A tyrosine on the face of a helix sits at the heart of this site on archaeal prefoldin subunit beta, with acidic side chains and a hydrophobic patch nearby. The binder is a nanobody. Every structure and outcome here comes from computation, and no affinity has been measured.

Target sequence: MKEISPQLQNQIAQYQQLQQQLQVLASQRVQLEAKLREIEGTLEELGKVADGTPIYKSIGMLLVRQDDREGLRNELEEHKETLTIRVKSLQKQEKSLSERYEQLGEKIQQALGGGPTAPSGG

Starting nanobody: DVQLVESGGGVVQPGGSLRLSCVASGYTVSRLDFGWYRQAPGKEREKVAHIINSDIIYYADSAKGRFTISRDESKNTVYLQMNSLRPEDTAAYYCRAWAPSIFRFYWGQGTLVTVSS

Structure prediction before any mutation:
Amino acid sequence: MKEISPQLQNQIAQYQQLQQQLQVLASQRVQLEAKLREIEGTLEELGKVADGTPIYKSIGMLLVRQDDREGLRNELEEHKETLTIRVKSLQKQEKSLSERYEQLGEKIQQALGGGPTAPSGG
Amino acid sequence: DVQLVESGGGVVQPGGSLRLSCVASGYTVSRLDFGWYRQAPGKEREKVAHIINSDIIYYADSAKGRFTISRDESKNTVYLQMNSLRPEDTAAYYCRAWAPSIFRFYWGQGTLVTVSS
Repeated sequence: MKEISPQLQNQIAQYQQLQQQLQVLASQRVQLEAKLREIEGTLEELGKVADGTPIYKSIGMLLVRQDDREGLRNELEEHKETLTIRVKSLQKQEKSLSERYEQLGEKIQQALGGGPTAPSGG
Repeated sequence: DVQLVESGGGVVQPGGSLRLSCVASGYTVSRLDFGWYRQAPGKEREKVAHIINSDIIYYADSAKGRFTISRDESKNTVYLQMNSLRPEDTAAYYCRAWAPSIFRFYWGQGTLVTVSS
């Protein structure tokens, strides 16, 4: 409709980039959260197994016996802590990018001729 | 064009709960992102929460742990579940929708929430 300046075209491209970055971060966080739930479930089930019960770890198509039960528990706990930190880091990045996404979207809307304002603001 | 209608406001005692609803109707271009905002008397409107792509959720520090935003795409409805309400949560609550493909924002008319003993 109106001519779009080179600066506005760049802002629209940046907006699309932010949208893609948000999608990537959210996908990564969801994957890590699913892995966290899996580890938490594994730790819970491990606590129910009687001492001396053979435990096997699946490595591809192989089942490998885990003779050091306490070592396995410690490994799982360490992995859980690492993933927890990564999830929190992704959440902070998502918050920051969401704020920039909204701010840039508002700037683009204003540059394109404005949109509806808040009901009380007119 | 899109119209937003909020409901679920009312008077509640401190510690109580309310569930706000916002129904979007009209032309749906592609995808709407949603946010909840509030404005207390004499104060500027502030964001409370938003939901982007159904899975990118933000809460203001004042809302974290107490409020939950969610949506039901089958009913074109977004919700704000508010628990452990405090007197400072007293405000008019507004639904905002954002259509990123056409860079348009839409506002609801608001629903009043009063938290008092």

Numbering runs sequentially along each chain, without an antibody scheme. The central tyrosine is target Tyr101, met by binder Asp33 in CDR1, Ile52 in CDR2 and Trp98 in CDR3. The starting nanobody is the current lead until a variant beats it.

## Variant 1: D33E, P100F, F103W

Binder Asp33 hydrogen-bonds to target Tyr101. In CDR3, Pro100 rests on target Tyr15, and Phe103 nestles among target Ile12, Tyr15, Ile108 and Leu112. With these mutations in place, predicted engagement is worse than for the current lead. No reliable pose emerges, so crowding by the two larger rings is only a guess.

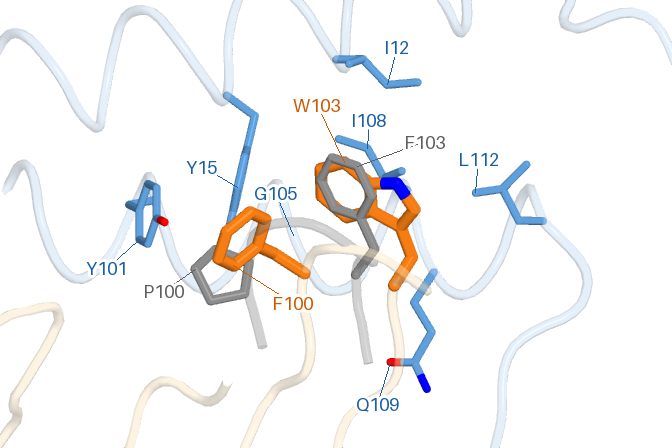
F103W and P100F near target Ile12, Tyr15 and Leu112, with old side chains gray, new ones orange and target residues blue. Here and below, any dashes link polar atoms that lie close in one sampled model; the text counts only contacts that most of the models share.

## Variant 2: I52T, Y58Q

In CDR2, Ile52 touches target Tyr101 and Tyr58 lies against target Lys95. Here is the call for the pair: predicted binding is down. The binder cannot be placed confidently. Both mutations shed nonpolar surface, a plausible cost.

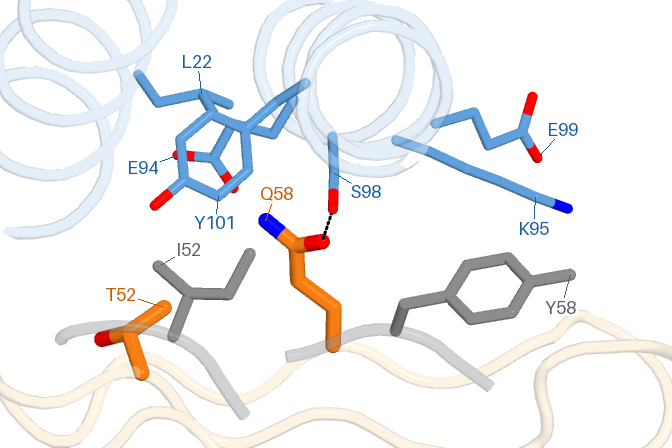
Y58Q and I52T beside target Lys95 and Tyr101.

## Variant 3: Y58E, F105Y

Binder Tyr58 leans on target Lys95, while Phe105 in CDR3 contacts target Glu106 and Gln109, with a backbone hydrogen bond to the latter. Status of the pair: predicted affinity is improved, and both mutations carry forward.

Glu58 forms a salt bridge with target Lys95, and Tyr105 stays against target Gln109, now joined by binder Trp98. Binder Tyr37 and Arg96 lose their polar links to the target's glutamates. The new charge pair may help, but neither mutation is isolated here.

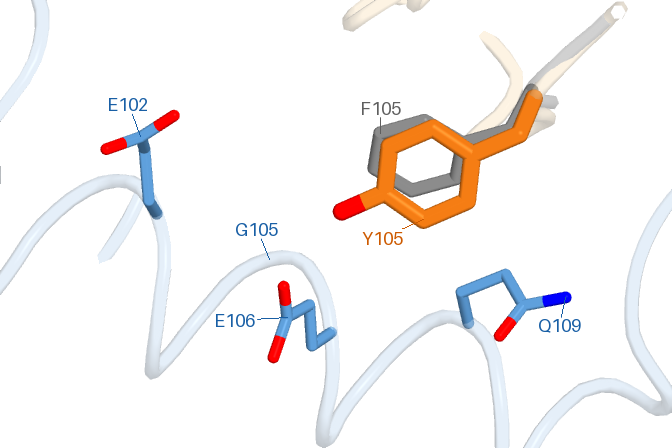
F105Y beside target Glu106 and Gln109.

## Variant 4: E58Q

This mutation removes the binder charge paired with target Lys95. With E58Q in place, the target is predicted to be engaged about as well as by the current lead, which stays. Gln58 still touches the lysine, and binder Arg96 regains a salt bridge to target Glu106. The bridge at position 58 therefore seems dispensable.

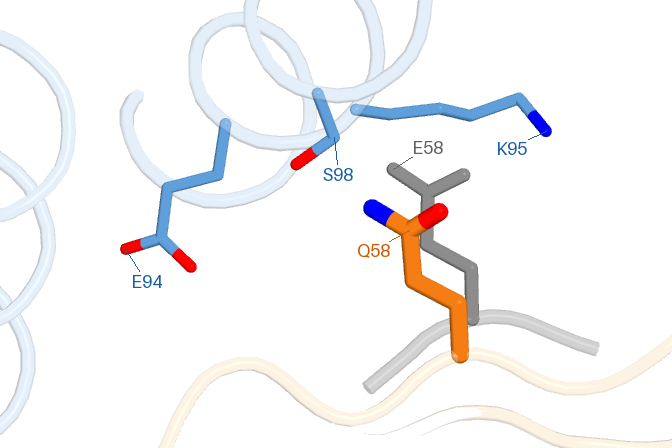
E58Q near target Glu94, Lys95 and Ser98.

## Variant 5: P100Q, F103D

Binder Pro100 and Phe103 both meet target Tyr15, and Phe103 covers the neighbouring aliphatic side chains too. The call for these mutations is that predicted binding is sharply down. There is no trustworthy pose, though putting a carboxylate against a hydrophobic patch is likely costly.

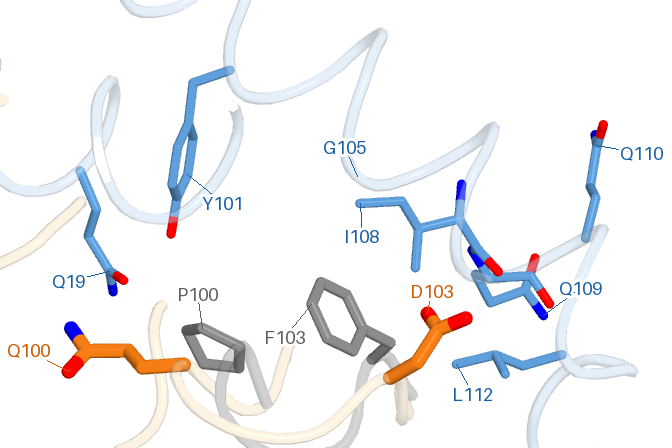
F103D and P100Q laid onto the earlier design's pose, near target Tyr101, Ile108 and Leu112.

## Variant 6: I56Y, E58D

In CDR2, Ile56 contacts target Leu22 and Ala26, and Glu58 pairs with target Lys95. Status of this variant: predicted affinity is retained, and the current lead stands. Asp58 keeps the salt bridge, while Tyr56 turns to Glu94, Lys95 and Ser98 on the target's other helix, apparently an even trade.

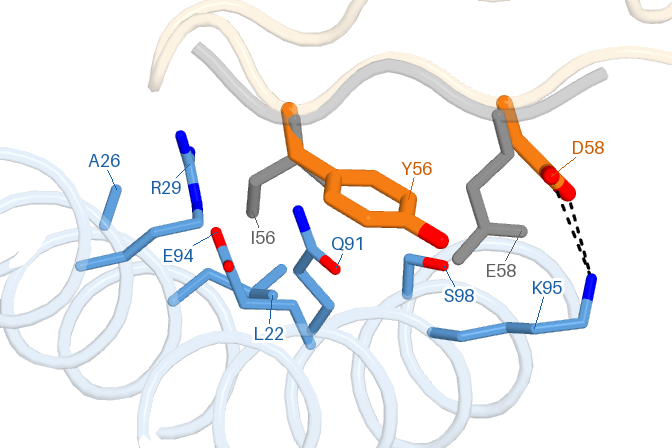
I56Y and E58D with target Leu22, Ala26, Glu94 and Lys95.

## Variant 7: D33P, D55L, Y105F

Binder Asp33 bonds to target Tyr101, Asp55 in CDR2 has a backbone hydrogen bond with target Arg29, and Tyr105 touches target Gln109. With all three mutations in place, modelled engagement is far worse.

Leu55 and Phe105 both add contacts, but Pro33 hardly reaches target Tyr101. The lost hydrogen bond, or proline's constraint on the backbone, is a reasonable suspect.

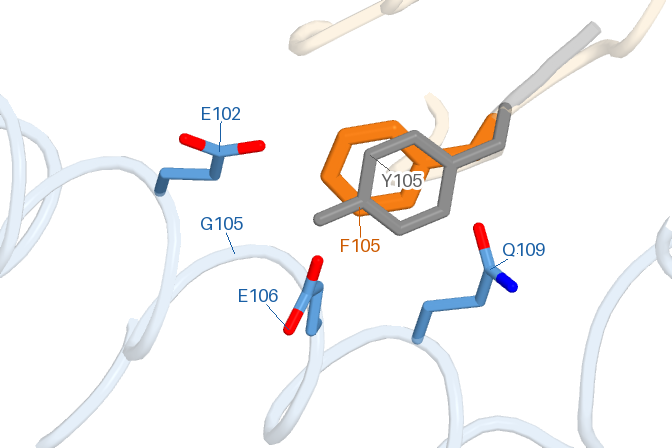
Y105F beside target Gly105, Glu106 and Gln109.

## Variant 8: I52S, P100F

Binder Ile52 lies against target Tyr101 and Glu102, and Pro100 against target Tyr15. Here is the call: predicted binding is far down. No dependable pose shows why. Serine may leave a gap, and phenylalanine may disturb a loop shaped by proline.

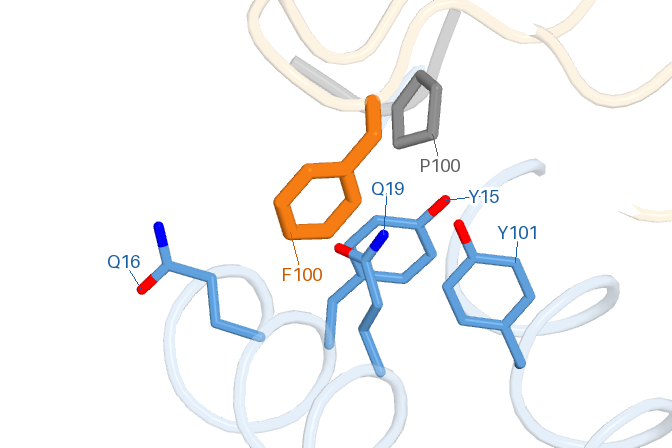
P100F near target Tyr15, Gln19 and Tyr101.

## Variant 9: D55E

Binder Asp55 meets target Arg29 through a backbone hydrogen bond. Status of D55E: computed affinity is about unchanged, so the mutation is not kept. Glu55 makes the same bond, which presumably cares little about side-chain length.

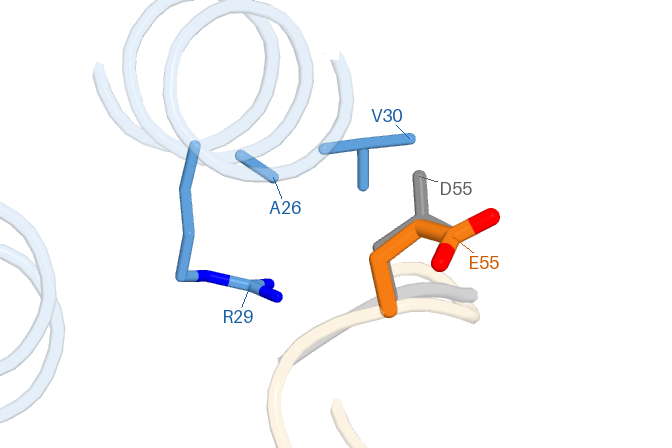
D55E beside target Ala26, Arg29 and Val30.

## Variant 10: D33S, I56N, F103L

Binder Asp33 bonds to target Tyr101, Ile56 covers target Leu22 and Ala26, and Phe103 occupies the patch around target Ile108. With these mutations in place, the target is expected to be engaged far worse. No pose is convincing, and any of the three altered contacts could be responsible.

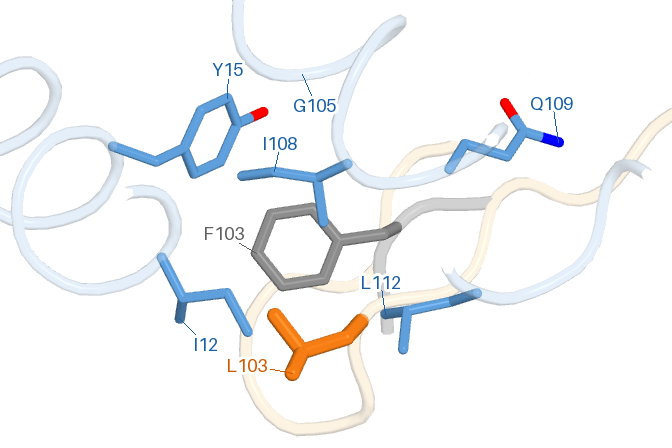
F103L among target Ile12, Tyr15, Ile108 and Leu112.

## Variant 11: F103L

Now binder Phe103 changes alone. Its ring touches target Ile12, Tyr15, Ile108, Gln109 and Leu112. The call for F103L is a large drop in predicted binding. Leucine keeps all those neighbours except Gln109, so the contacts hardly explain the size of the loss. Probably a broad, flat ring fills this patch better than a branched chain.

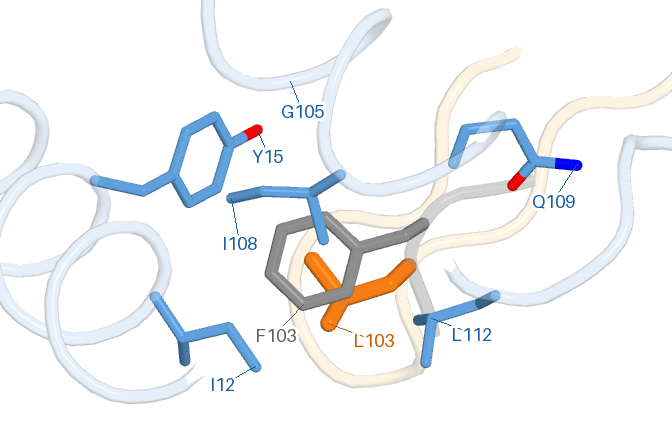
F103L with target Tyr15, Ile108 and Gln109.

## Variant 12: D33E

This mutation adds one methylene to the binder acid that hydrogen-bonds to target Tyr101. Status of D33E: predicted affinity is improved, making this the current lead.

Glu33 keeps the bond and also rests against the tyrosine, suggesting that the extra reach gives a closer fit. Binder Arg96 again pairs with target Glu106. Variant 1 contained this same mutation, so its loss probably came from the accompanying CDR3 changes.

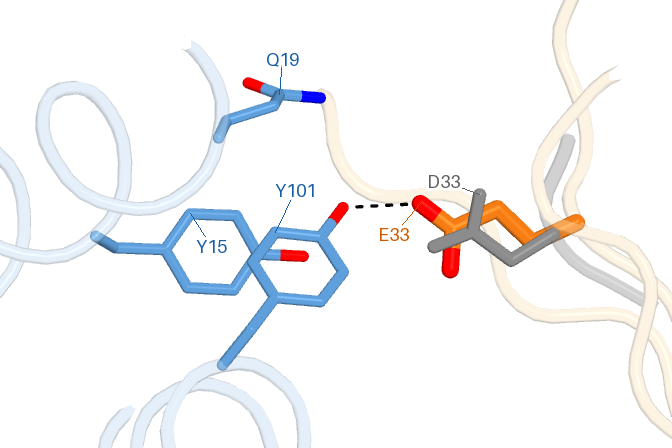
D33E beside target Tyr15, Gln19 and Tyr101.

## Variant 13: R96D

Arg96, at the base of CDR3, forms a salt bridge with target Glu106. With R96D in place, predicted engagement is worse than for the current lead. Asp96 has no lasting target contact, and a short acid is likely a poor match for this acidic stretch of helix.

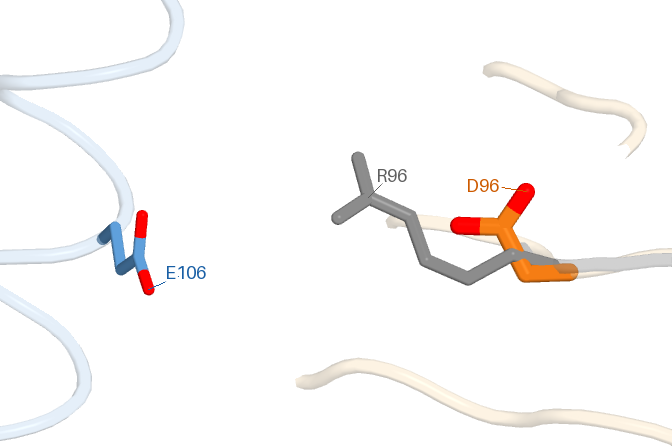
R96D with target Glu106.

## Variant 14: Y105F

Binder Tyr105 now contacts target Gln109 and Pro116. Here is the call for removing its hydroxyl: predicted binding is flat, and the current lead keeps tyrosine. Phe105 still meets target Gln109, so the ring seems sufficient. That also makes Y105F an unlikely cause of the loss in variant 7.

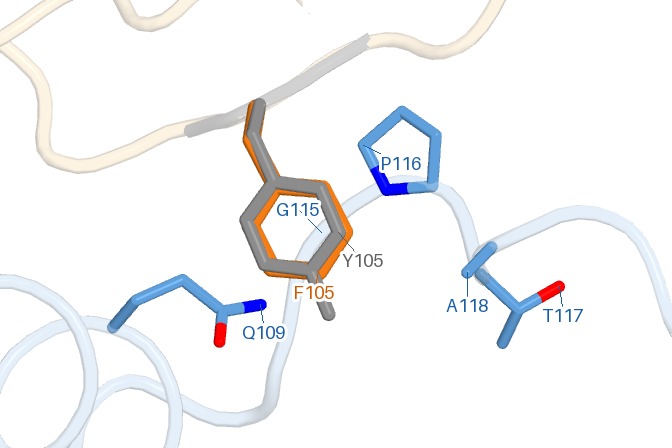
Y105F near target Gln109 and Pro116.

## Variant 15: S30G, D55I, E58F

Ser30 in CDR1 has no stable target contact. In the current lead, Asp55 touches target Arg29 and Val30, while Glu58 hydrogen-bonds to target Ser98 and lies near the like charge of target Glu102. Status of the trio: predicted affinity is improved, and all three carry forward.

Ile55 keeps the backbone bond to target Arg29 and covers target Ala26 and Val30. Phe58 spreads across target Glu94, Lys95 and Ser98, while Gly30 remains out of contact. Better packing and less charge repulsion may explain the gain, though no single mutation can claim it.

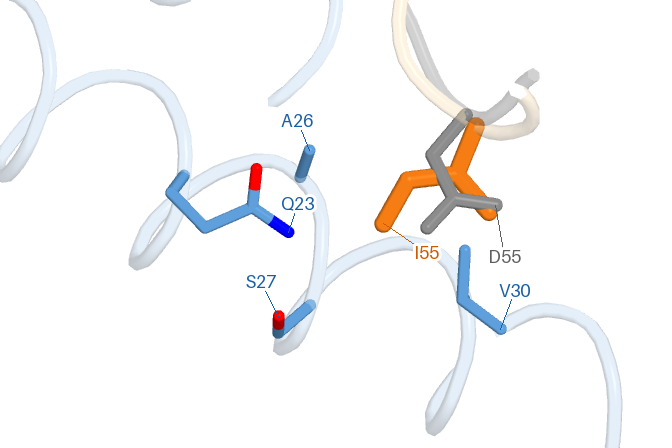
D55I beside target Ala26 and Val30.

## Variant 16: E33G, S101A

Binder Glu33 bonds to and leans on target Tyr101, whereas the binder's own Ser101, in CDR3, has no persistent partner. With both mutations in place, modelled engagement is far worse, and the current lead stays. Neither new residue holds a target contact, so losing the grip on the tyrosine is the likelier cause.

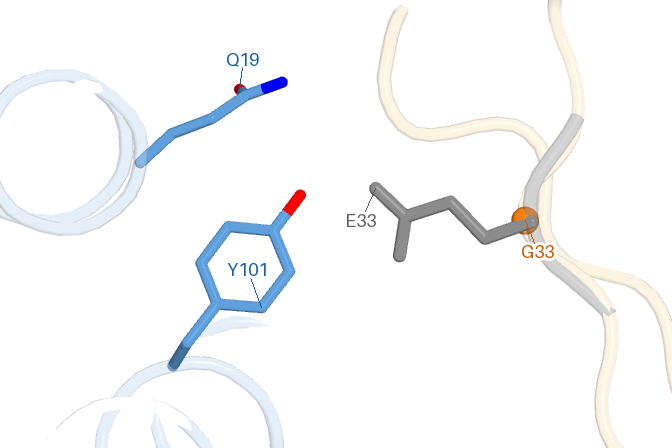
E33G near target Gln19 and Tyr101.

## What the predictions favor

The best design is variant 15, which differs from the start by S30G, D33E, D55I, Y58F and F105Y. Its predicted binding is far better than the starting nanobody's, with moderate confidence in the modelled interface.

Final nanobody: DVQLVESGGGVVQPGGSLRLSCVASGYTVGRLEFGWYRQAPGKEREKVAHIINSIIIFYADSAKGRFTISRDESKNTVYLQMNSLRPEDTAAYYCRAWAPSIFRYYWGQGTLVTVSS

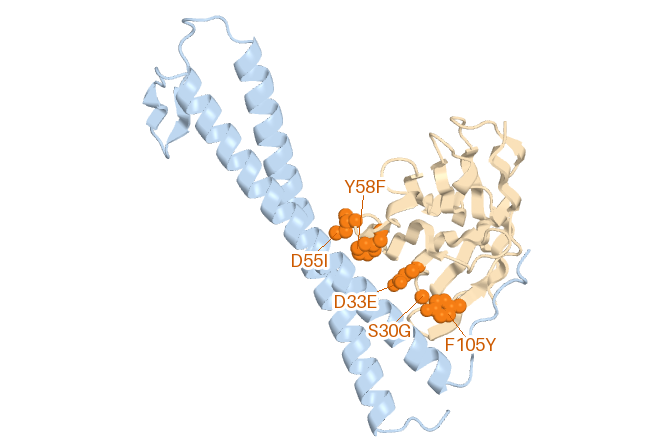
The final complex, with the target pale blue, the binder pale orange and side chains that differ from the start as orange spheres.

The predictions favor two anchors on the binder: glutamate at 33, to hydrogen-bond and pack with target Tyr101, and phenylalanine at 103, to fill the patch of target Ile12, Tyr15, Ile108 and Leu112. Arginine suits binder position 96 better than aspartate, and either tyrosine or phenylalanine serves at 105. In CDR2, nonpolar side chains at 55 and 58 are favored as part of a combined change. Binder Ile52 and Pro100 look worth keeping, although neither is mutated alone, and Trp98 contacts target Tyr15 but is untested.

The predictions argue against leucine at 103 and aspartate at 96. Less directly, through combined mutations, they also discourage tryptophan or aspartate at 103, small polar residues at 52, and glycine, serine or proline at 33.